# Varying an antibody Fv against a Paenibacillus HPr domain-containing protein

The target was an HPr domain-containing protein from Paenibacillus.

Target sequence: MRKESLTVRRQGFHVILAKQFTELAASFASEEIRVVWPARNIISDAKSILGVMALDVSAGDVLELTAEGPEEDRAVEALAALWSEHG

Starting Fv, numbered sequentially along each chain: VH: QVQLVESGGGVVRPGRSLRLSCAASGFKRSRITMNWVRQAPGKGLEWVAYIDTSDGEKYYRDSVKGRFTISRDDSKNTLYLQMNSLRTEDTAVYYCARALVFEITPDEHAFTIYVWGLGTTVTVSS VL: DIVMTQSPLSLSVTPGEPASISCRSSQSLLLSAGYIGLDWYLQKPGHSPQLLIYLDSDRFSGVPDRFSGSGSGTEYTLKISRVEAEDVGVYYCMQGTHLPLTFGQGTKLEIK

Computed backbone of the complex, before any changes:
Amino acid sequence: MRKESLTVRRQGFHVILAKQFTELAASFASEEIRVVWPARNIISDAKSILGVMALDVSAGDVLELTAEGPEEDRAVEALAALWSEHG
Amino acid sequence: QVQLVESGGGVVRPGRSLRLSCAASGFKRSRITMNWVRQAPGKGLEWVAYIDTSDGEKYYRDSVKGRFTISRDDSKNTLYLQMNSLRTEDTAVYYCARALVFEITPDEHAFTIYVWGLGTTVTVSS
Amino acid sequence: DIVMTQSPLSLSVTPGEPASISCRSSQSLLLSAGYIGLDWYLQKPGHSPQLLIYLDSDRFSGVPDRFSGSGSGTEYTLKISRVEAEDVGVYYCMQGTHLPLTFGQGTKLEIK
């Protein structure tokens, strides 16, 4: 399992970002990918647009991105890069 | 992690009042609406009202407007439906429901109900 | 109000066979960027409704991939590729684009 912290710098998972993020996550078909909010004990499927939007994070919140599967490192790196540009 | 539990249903005669409560647990920071949806015996689902938790905006189906009032106590995480001047056609199971607001543009929204309560039964009969 | 019309209102399916449920809206449910505010719910006997499909084609968490949604403008379809006994219940479409929110009449699915 590969993990990476995502710091929320803007407004989090609004619908446009949520679509981009979940479509990218879905392209890694063999990976189980999750967004965890440790402070609130919430776990969401990173491939679910409703799941990530329901987190409703704000600037300053810290999420944990996890992936498990053959391409877990590539999945985390791709999603973290997308997050760094738009999160 | 989100649970919705309704209470306050009962048997009343037409013209009387009831107040339904819905206790919510779990996190509520998302932009959501809290809704009441009812189901008459043997019938389909019928949306009744919502309150938008972000700005307090309320909307009612026409058949209950002026008789029902939706409200919320944020300090208690509780949703209410005050039902006045009850009619026999108001007989139903009433569900508390949470909907996520998909804000596509500032002027375009889609609502998806993604959490349903267990329901509370209201029977209005003479 | 947007009228949602389901067809058929009842269907009986042999386990393992496909099923298809149609929903028609009296107005378009299309939003910007191709989003469609149409959801599908299942109410199993004795239970509250549960979300299956939202935004026309997205599966809710935990929903098996044998369920799929598709549609355009005013015509929407829920498909079950292989019906199982646990799929018994009443299926509702709902439009979430216009107020008031409105449901179809429901489609009862039974196993024959």
């Amino acid at each position: 399992m590969r993990k990476e912290s995502l710091t929320v710098r803007r407004q989090g998972f609004h619908v446009i970002l949520a679509k981009q993020f979940t479509e990218l996550a879905a392209s890694f078909a063999s990976e189980e990918i999750r967004v965890v909010w440790p402070a609130r004990n919430i776990i969401s499927d990173a491939k679910s647009i409703l799941g990530v939007m329901a987190l409703d994070v704000s600037a300053g919140d810290v999420l944990e991105l996890t992936a498990e599967g053959p391409e877990e490192d590539r999945a985390v790196e791709a999603l973290a890069a997308l997050w760094s540009e738009h999160g | 992690q989100v649970q919705l539990v309704e209470s306050g249903g009962g048997v009343v005669r037409p013209g009387r009042s009831l107040r339904l409560s819905c206790a919510a647990s779990g996190f509520k920071r998302s932009r959501i609406t809290m809704n009441w949806v009812r189901q008459a015996p043997g019938k389909g689902l019928e949306w009744v009202a919502y309150i938008d938790t972000s700005d307090g905006e309320k909307y009612y189906r026409d058949s209950v407007k002026g008789r029902f009032t939706i409200s919320r106590d944020d300090s208690k995480n509780t949703l209410y439906l005050q039902m006045n001047s009850l009619r026999t056609e108001d007989t139903a199971v009433y569900y508390c429901a949470r909907a996520l607001v998909f804000e596509i543009t500032p002027d375009e929204h889609a609502f998806t109900i993604y959490v349903w309560g267990l329901g509370t039964t209201v029977t209005v009969s003479s | 109000d947007i009228v949602m019309t389901q067809s058929p209102l009842s269907l009986s399916v042999t386990p393992g066979e496909p099923a298809s449920i149609s929903c028609r809206s009296s107005q378009s449910l299309l939003l910007s960027a191709g989003y469609i505010g149409l959801d599908w719910y299942l109410q199993k006997p004795g239970h509250s409704p549960q979300l299956l499909i939202y935004l026309d084609s997205d599966r809710f968490s935990g929903v098996p991939d044998r369920f799929s949604g598709s549609g355009s403008g005013t015509e929407y379809t829920l498909k079950i590729s292989r019906v199982e006994a646990e799929d018994v219940g009443v299926y509702y479409c709902m439009q979430g684009t216009h107020l008031p929110l409105t449901f179809g009449q429901g489609t009862k699915l039974e196993i024959k």

All structures here were computed rather than measured, so every effect on binding is a prediction.

## Step 1. Heavy position 30

The first change was S to L at heavy position 30, in CDR-H1, where serine lay against target D56. If tested, this variant was expected to come out behind the starting design, which remained the reference, the best design so far.

The leucine could not be placed reliably, so contacts offered no explanation. A small polar residue may simply have been a better neighbor for aspartate.

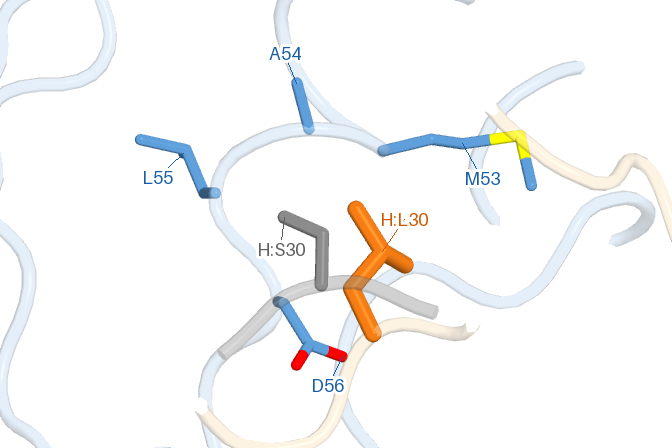
S to L at heavy position 30, overlaid on the reference pose, with the old side chain gray, the new one orange and target M53, A54, L55 and D56 blue. In every panel, a dashed line is a polar contact in that particular model; a bond that most other predictions lack is treated as absent in the text.

## Step 2. Light position 54

Light Y54, a framework residue, rested on target I49 and L50 and hydrogen-bonded to the L50 backbone. Changing Y to M at position 54 gave a worse predicted binder, and the reference stood.

The new pose was uncertain, but methionine lacks both the ring and the hydroxyl that had made those contacts, a plausible cost.

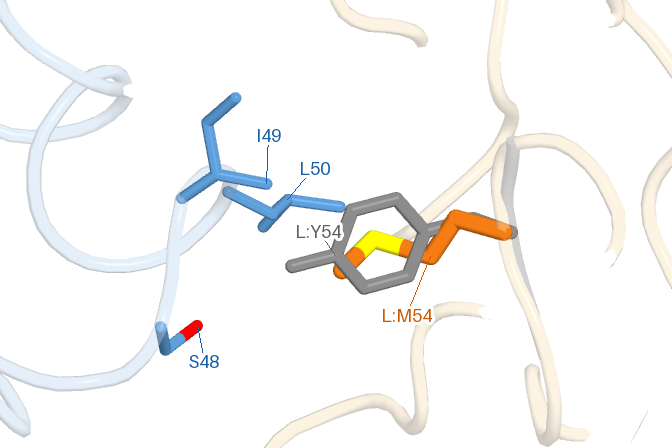
Y to M at light position 54, overlaid on the reference pose, with target S48, I49 and L50.

## Step 3. Heavy position 114

In CDR-H3, heavy Y114 leaned on target L50. Changing Y to M at position 114 left the modeled hold on the target looser than the reference's, so tyrosine stayed.

No dependable pose emerged here either. Perhaps a broad, rigid ring covered the target leucine better than a flexible chain could.

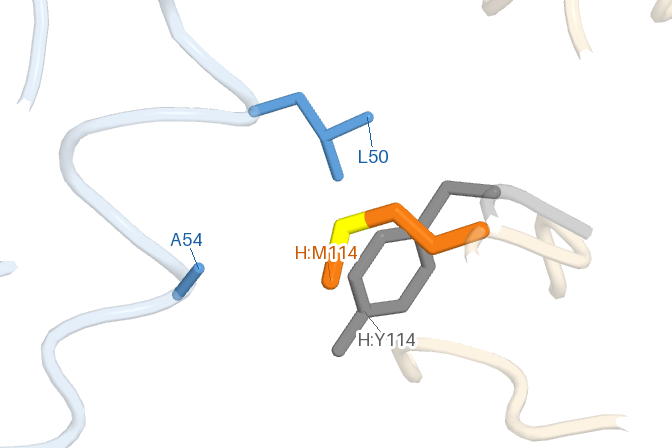
Y to M at heavy position 114, with target L50 and A54.

## Step 4. Light position 35

Light Y35, in CDR-L1, sat against target K19. Following a change of Y to F at position 35, the target was predicted to be bound far better, and this variant became the reference.

Phenylalanine kept target K19 and also reached V15 and I49. Elsewhere, heavy F102 met target V15, and heavy K28 hydrogen-bonded to the backbone of target A54. The change removed only a hydroxyl, which had probably been costly to bury against this largely nonpolar helical surface.

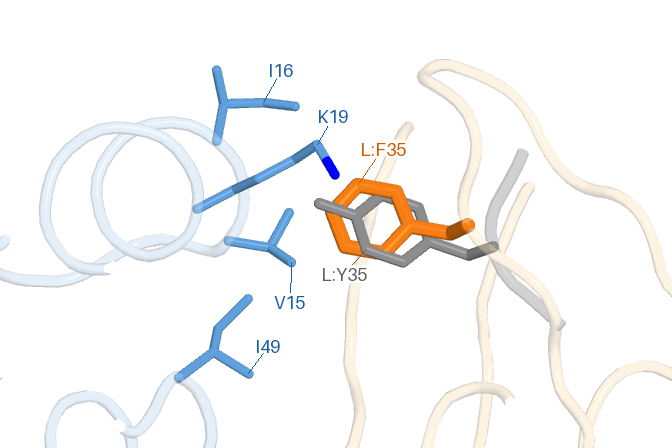
Y to F at light position 35, with target V15, I16, K19 and I49.

## Step 5. Light position 54

Next came Y to F at light position 54. In the current reference, this tyrosine touched target I49 and L50 and hydrogen-bonded to S48 and the L50 backbone. Predicted affinity for the variant went down, and it was set aside.

The ring still met target I49 and L50, but the hydrogen bonds vanished, and heavy F102 lost target V15. Unlike the hydroxyl at light position 35, this one had partners on the target, which likely made it worth keeping.

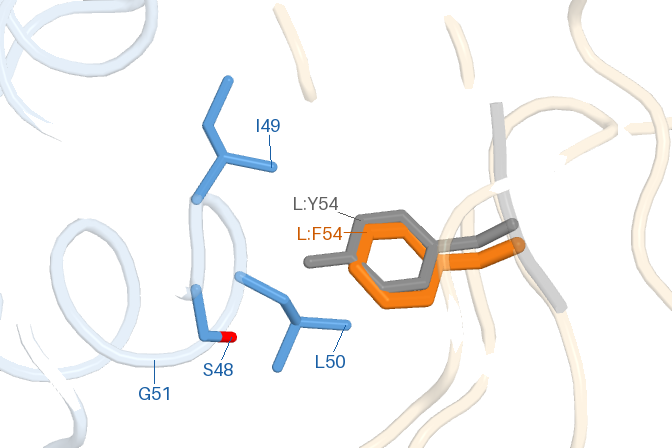
Y to F at light position 54, with target S48, I49, L50 and G51.

## Step 6. Heavy position 101

Heavy V101, in CDR-H3, only grazed target M53. What V to D at position 101 did to predicted binding was strengthen it, making this variant the reference.

Aspartate had just as little contact with target M53. However, heavy R31 gained a salt bridge to target D56, while heavy K28 lost its bond to target A54 and light F35 lost target I49. The benefit was probably indirect, perhaps through a shift in the heavy loops.

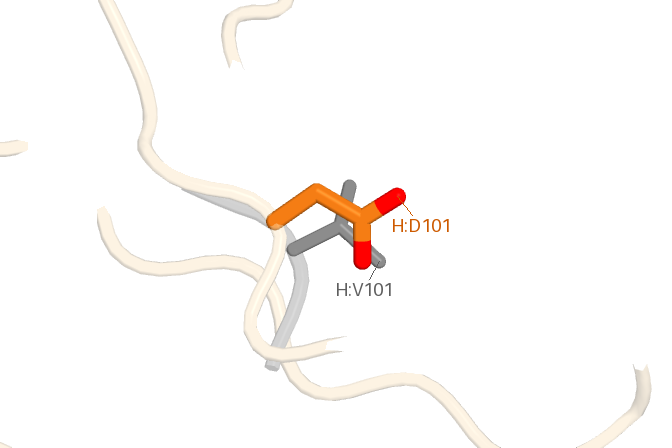
V to D at heavy position 101, with no target residue near enough to be drawn.

## Step 7. Heavy position 28

The change was K to L at heavy position 28, in CDR-H1, where lysine held its positive charge near that of target R40. In a test, the variant was expected to finish about level with the reference, and it was not carried forward.

Leucine found no lasting contact, although heavy F27 met target W37 and R40, and the heavy R29 backbone hydrogen-bonded to target D56. Neither these additions nor the removal of a like charge seemed to bring a net benefit.

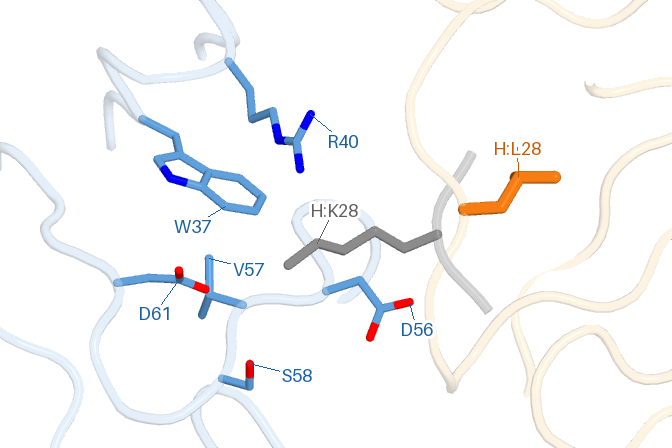
K to L at heavy position 28, with target W37, R40, D56 and D61.

## Step 8. Light position 58

Light D58, in CDR-L2, just brushed target I49. For D to E at position 58, the prediction was essentially no change in binding, so the reference stood.

The longer glutamate settled against target I49, and light F35 reached target I16, but light Y54 lost its contact with I49. The gains and the loss may have canceled.

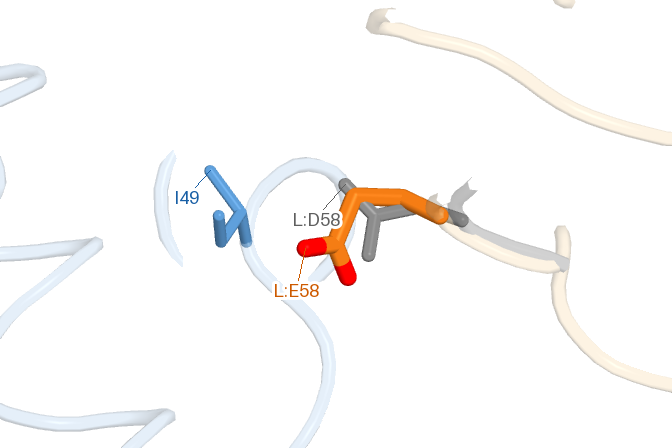
D to E at light position 58, with target I49.

## Step 9. Heavy position 28

Heavy K28 still sat near the like charge of target R40. Changing K to G at position 28 left the computed hold on the target tighter, and the variant became the reference.

Glycine itself scarcely reached target D56. Its neighbor, heavy R29, gained a backbone hydrogen bond to target D56 and a salt bridge to target D61, while heavy R31 met target H14. Leucine had also removed the charge, without benefit, so glycine's small size or backbone freedom probably helped the loop settle.

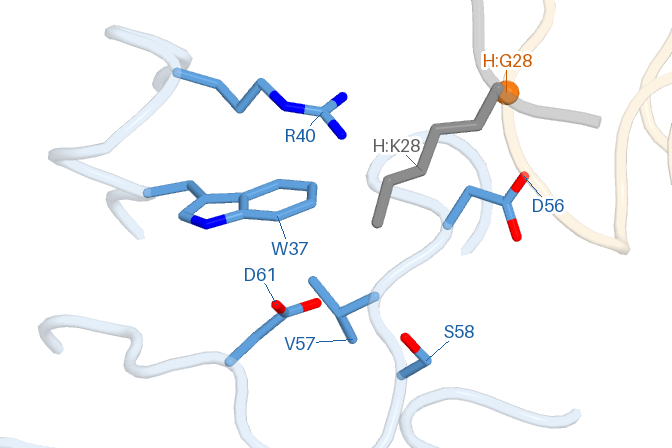
K to G at heavy position 28, with target W37, R40, D56 and D61.

## Step 10. Heavy position 100

Heavy L100, in CDR-H3, nestled against target L50 and M53. After a change of L to D at position 100, the target was predicted to be bound far worse than by the reference, which was retained.

Aspartate kept target L50 but lost M53. Heavy R29 lost target W37 and traded its backbone hydrogen bond to D56 for simple contact, though light Y54 gained a bond to the target I49 backbone. Burying a charge against nonpolar side chains was the likely penalty.

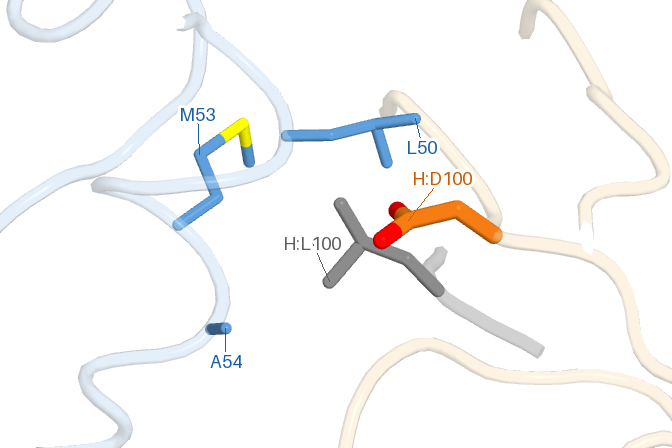
L to D at heavy position 100, with target L50, M53 and A54.

## Step 11. Heavy position 100

The next change, L to Y at heavy position 100, replaced the same leucine beside target L50 and M53. Predicted affinity fell relative to the reference, so leucine stayed.

Tyrosine kept both neighbors, added target A54 and hydrogen-bonded to the M53 backbone. Meanwhile, heavy R29 lost target W37 and its hydrogen bonds to D56 and S58. The larger side chain may have made its local contacts at the expense of CDR-H1.

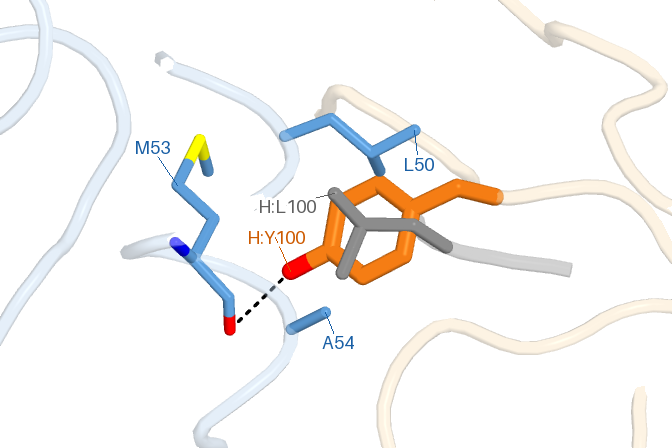
L to Y at heavy position 100, with target L50, M53 and A54.

## Step 12. Light position 35

Light F35 lay against target V15 and K19. What F to L at position 35 did to modeled binding was leave it about as it was, and the reference kept phenylalanine.

Leucine only skimmed those residues. That it served about as well suggested that nonpolar character mattered more here than an aromatic ring.

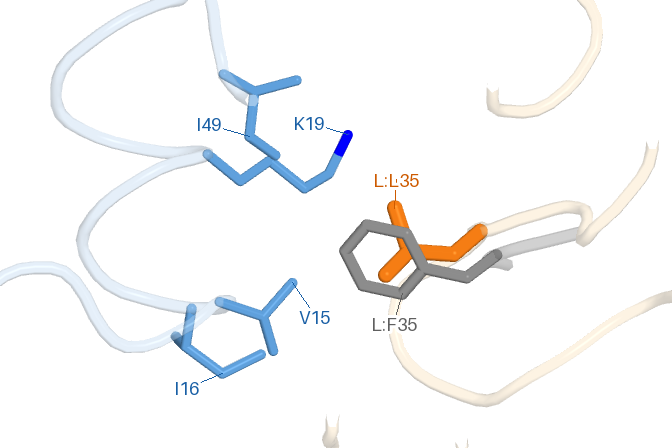
F to L at light position 35, with target V15, I16, K19 and I49.

## Step 13. Heavy position 104

This step changed I to W at heavy position 104, in CDR-H3, where isoleucine touched target V15. If tested, the variant was expected to trail the reference, so it was dropped.

Tryptophan covered target V15 and I16, and light F35 regained target I49. However, heavy R29 no longer rested on target W37, nor heavy R31 on target D56. As in step 11, added bulk in CDR-H3 may have unsettled CDR-H1.

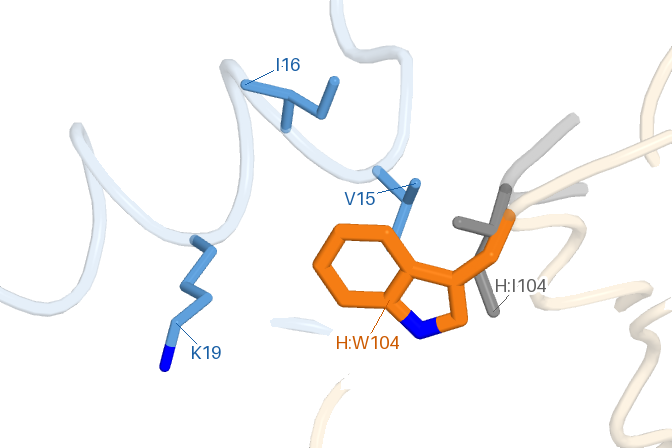
I to W at heavy position 104, with target V15, I16 and K19.

## Step 14. Light position 54

Light Y54 still contacted target I49 and L50 and hydrogen-bonded to the L50 backbone. Changing Y to W at position 54 gave a far worse predicted binder than the reference, and tyrosine was kept.

Tryptophan touched both residues but lacked the hydrogen bond. Heavy R31 also lost its contacts with target H14 and D56. All three replacements had removed the tyrosine hydroxyl, and this one probably added a poor fit that shifted the Fv.

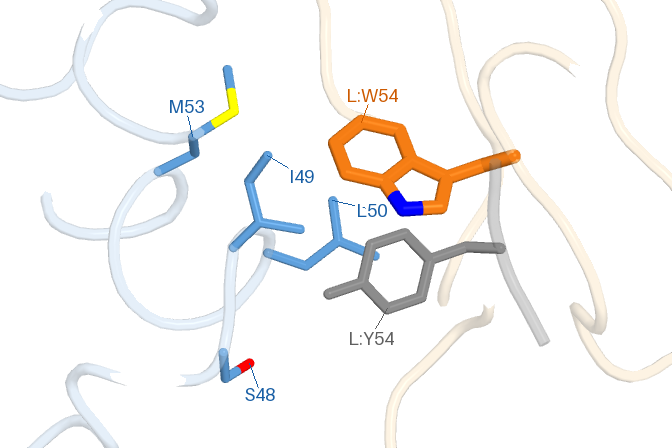
Y to W at light position 54, with target S48, I49, L50 and M53.

## Step 15. Heavy position 102

Heavy F102, in CDR-H3, pressed against target V15, L50 and M53. Changing F to W at position 102 left the predicted hold about as it was, and the reference stood.

Tryptophan kept target L50 and M53 and exchanged V15 for I49, while heavy R29 lost target W37. This nonpolar patch apparently had room for either ring.

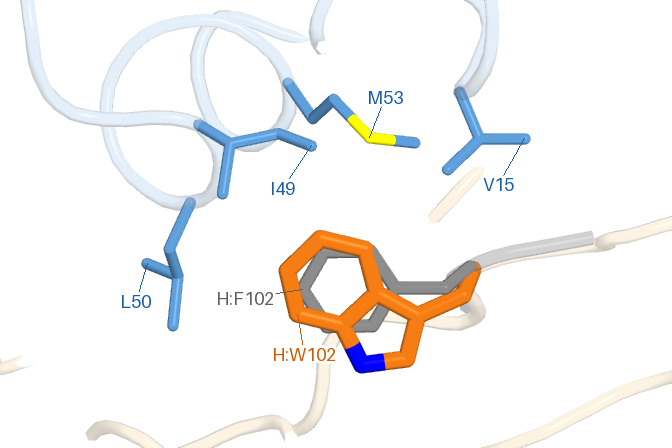
F to W at heavy position 102, with target V15, I49, L50 and M53.

## The final design and what the predictions favored

The best design overall was the variant from step 9, predicted to bind far better than the start. It carried Y to F at light position 35, V to D at heavy position 101 and K to G at heavy position 28, and its interface was modeled with confidence.

Final Fv: VH: QVQLVESGGGVVRPGRSLRLSCAASGFGRSRITMNWVRQAPGKGLEWVAYIDTSDGEKYYRDSVKGRFTISRDDSKNTLYLQMNSLRTEDTAVYYCARALDFEITPDEHAFTIYVWGLGTTVTVSS VL: DIVMTQSPLSLSVTPGEPASISCRSSQSLLLSAGFIGLDWYLQKPGHSPQLLIYLDSDRFSGVPDRFSGSGSGTEYTLKISRVEAEDVGVYYCMQGTHLPLTFGQGTKLEIK

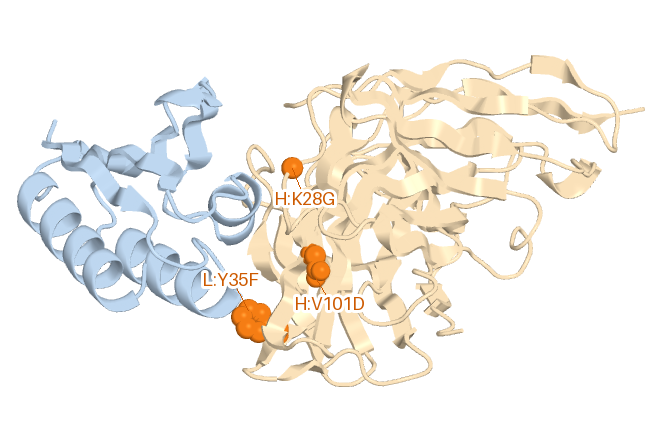
The final complex, with the target pale blue, the binder pale orange and the side chains that differ from the start as orange spheres.

The predictions favored nonpolar cover for the target's helical I49, L50, M53 and A54. That meant leucine at heavy 100, either F or W at heavy 102, and tyrosine over methionine at heavy 114, alongside light F60, which was never varied. Light 54 did best as tyrosine, which paired a ring with a hydrogen bond to the target backbone. Near target V15 and K19, the preference was for F or L at light 35 and isoleucine over tryptophan at heavy 104.

Around target D56, S58 and D61, the favored partners were polar: heavy R29, S30 and R31 supplied hydrogen bonds and a salt bridge. Glycine at heavy 28 and aspartate at heavy 101 seemed to support that loop while hardly touching the target themselves.

The predictions argued against aspartate at heavy 100, leucine at heavy 30, tyrosine at light 35 and loss of the tyrosine at light 54. They also disfavored large rings at heavy 100 and 104, where added local contact came with losses in CDR-H1.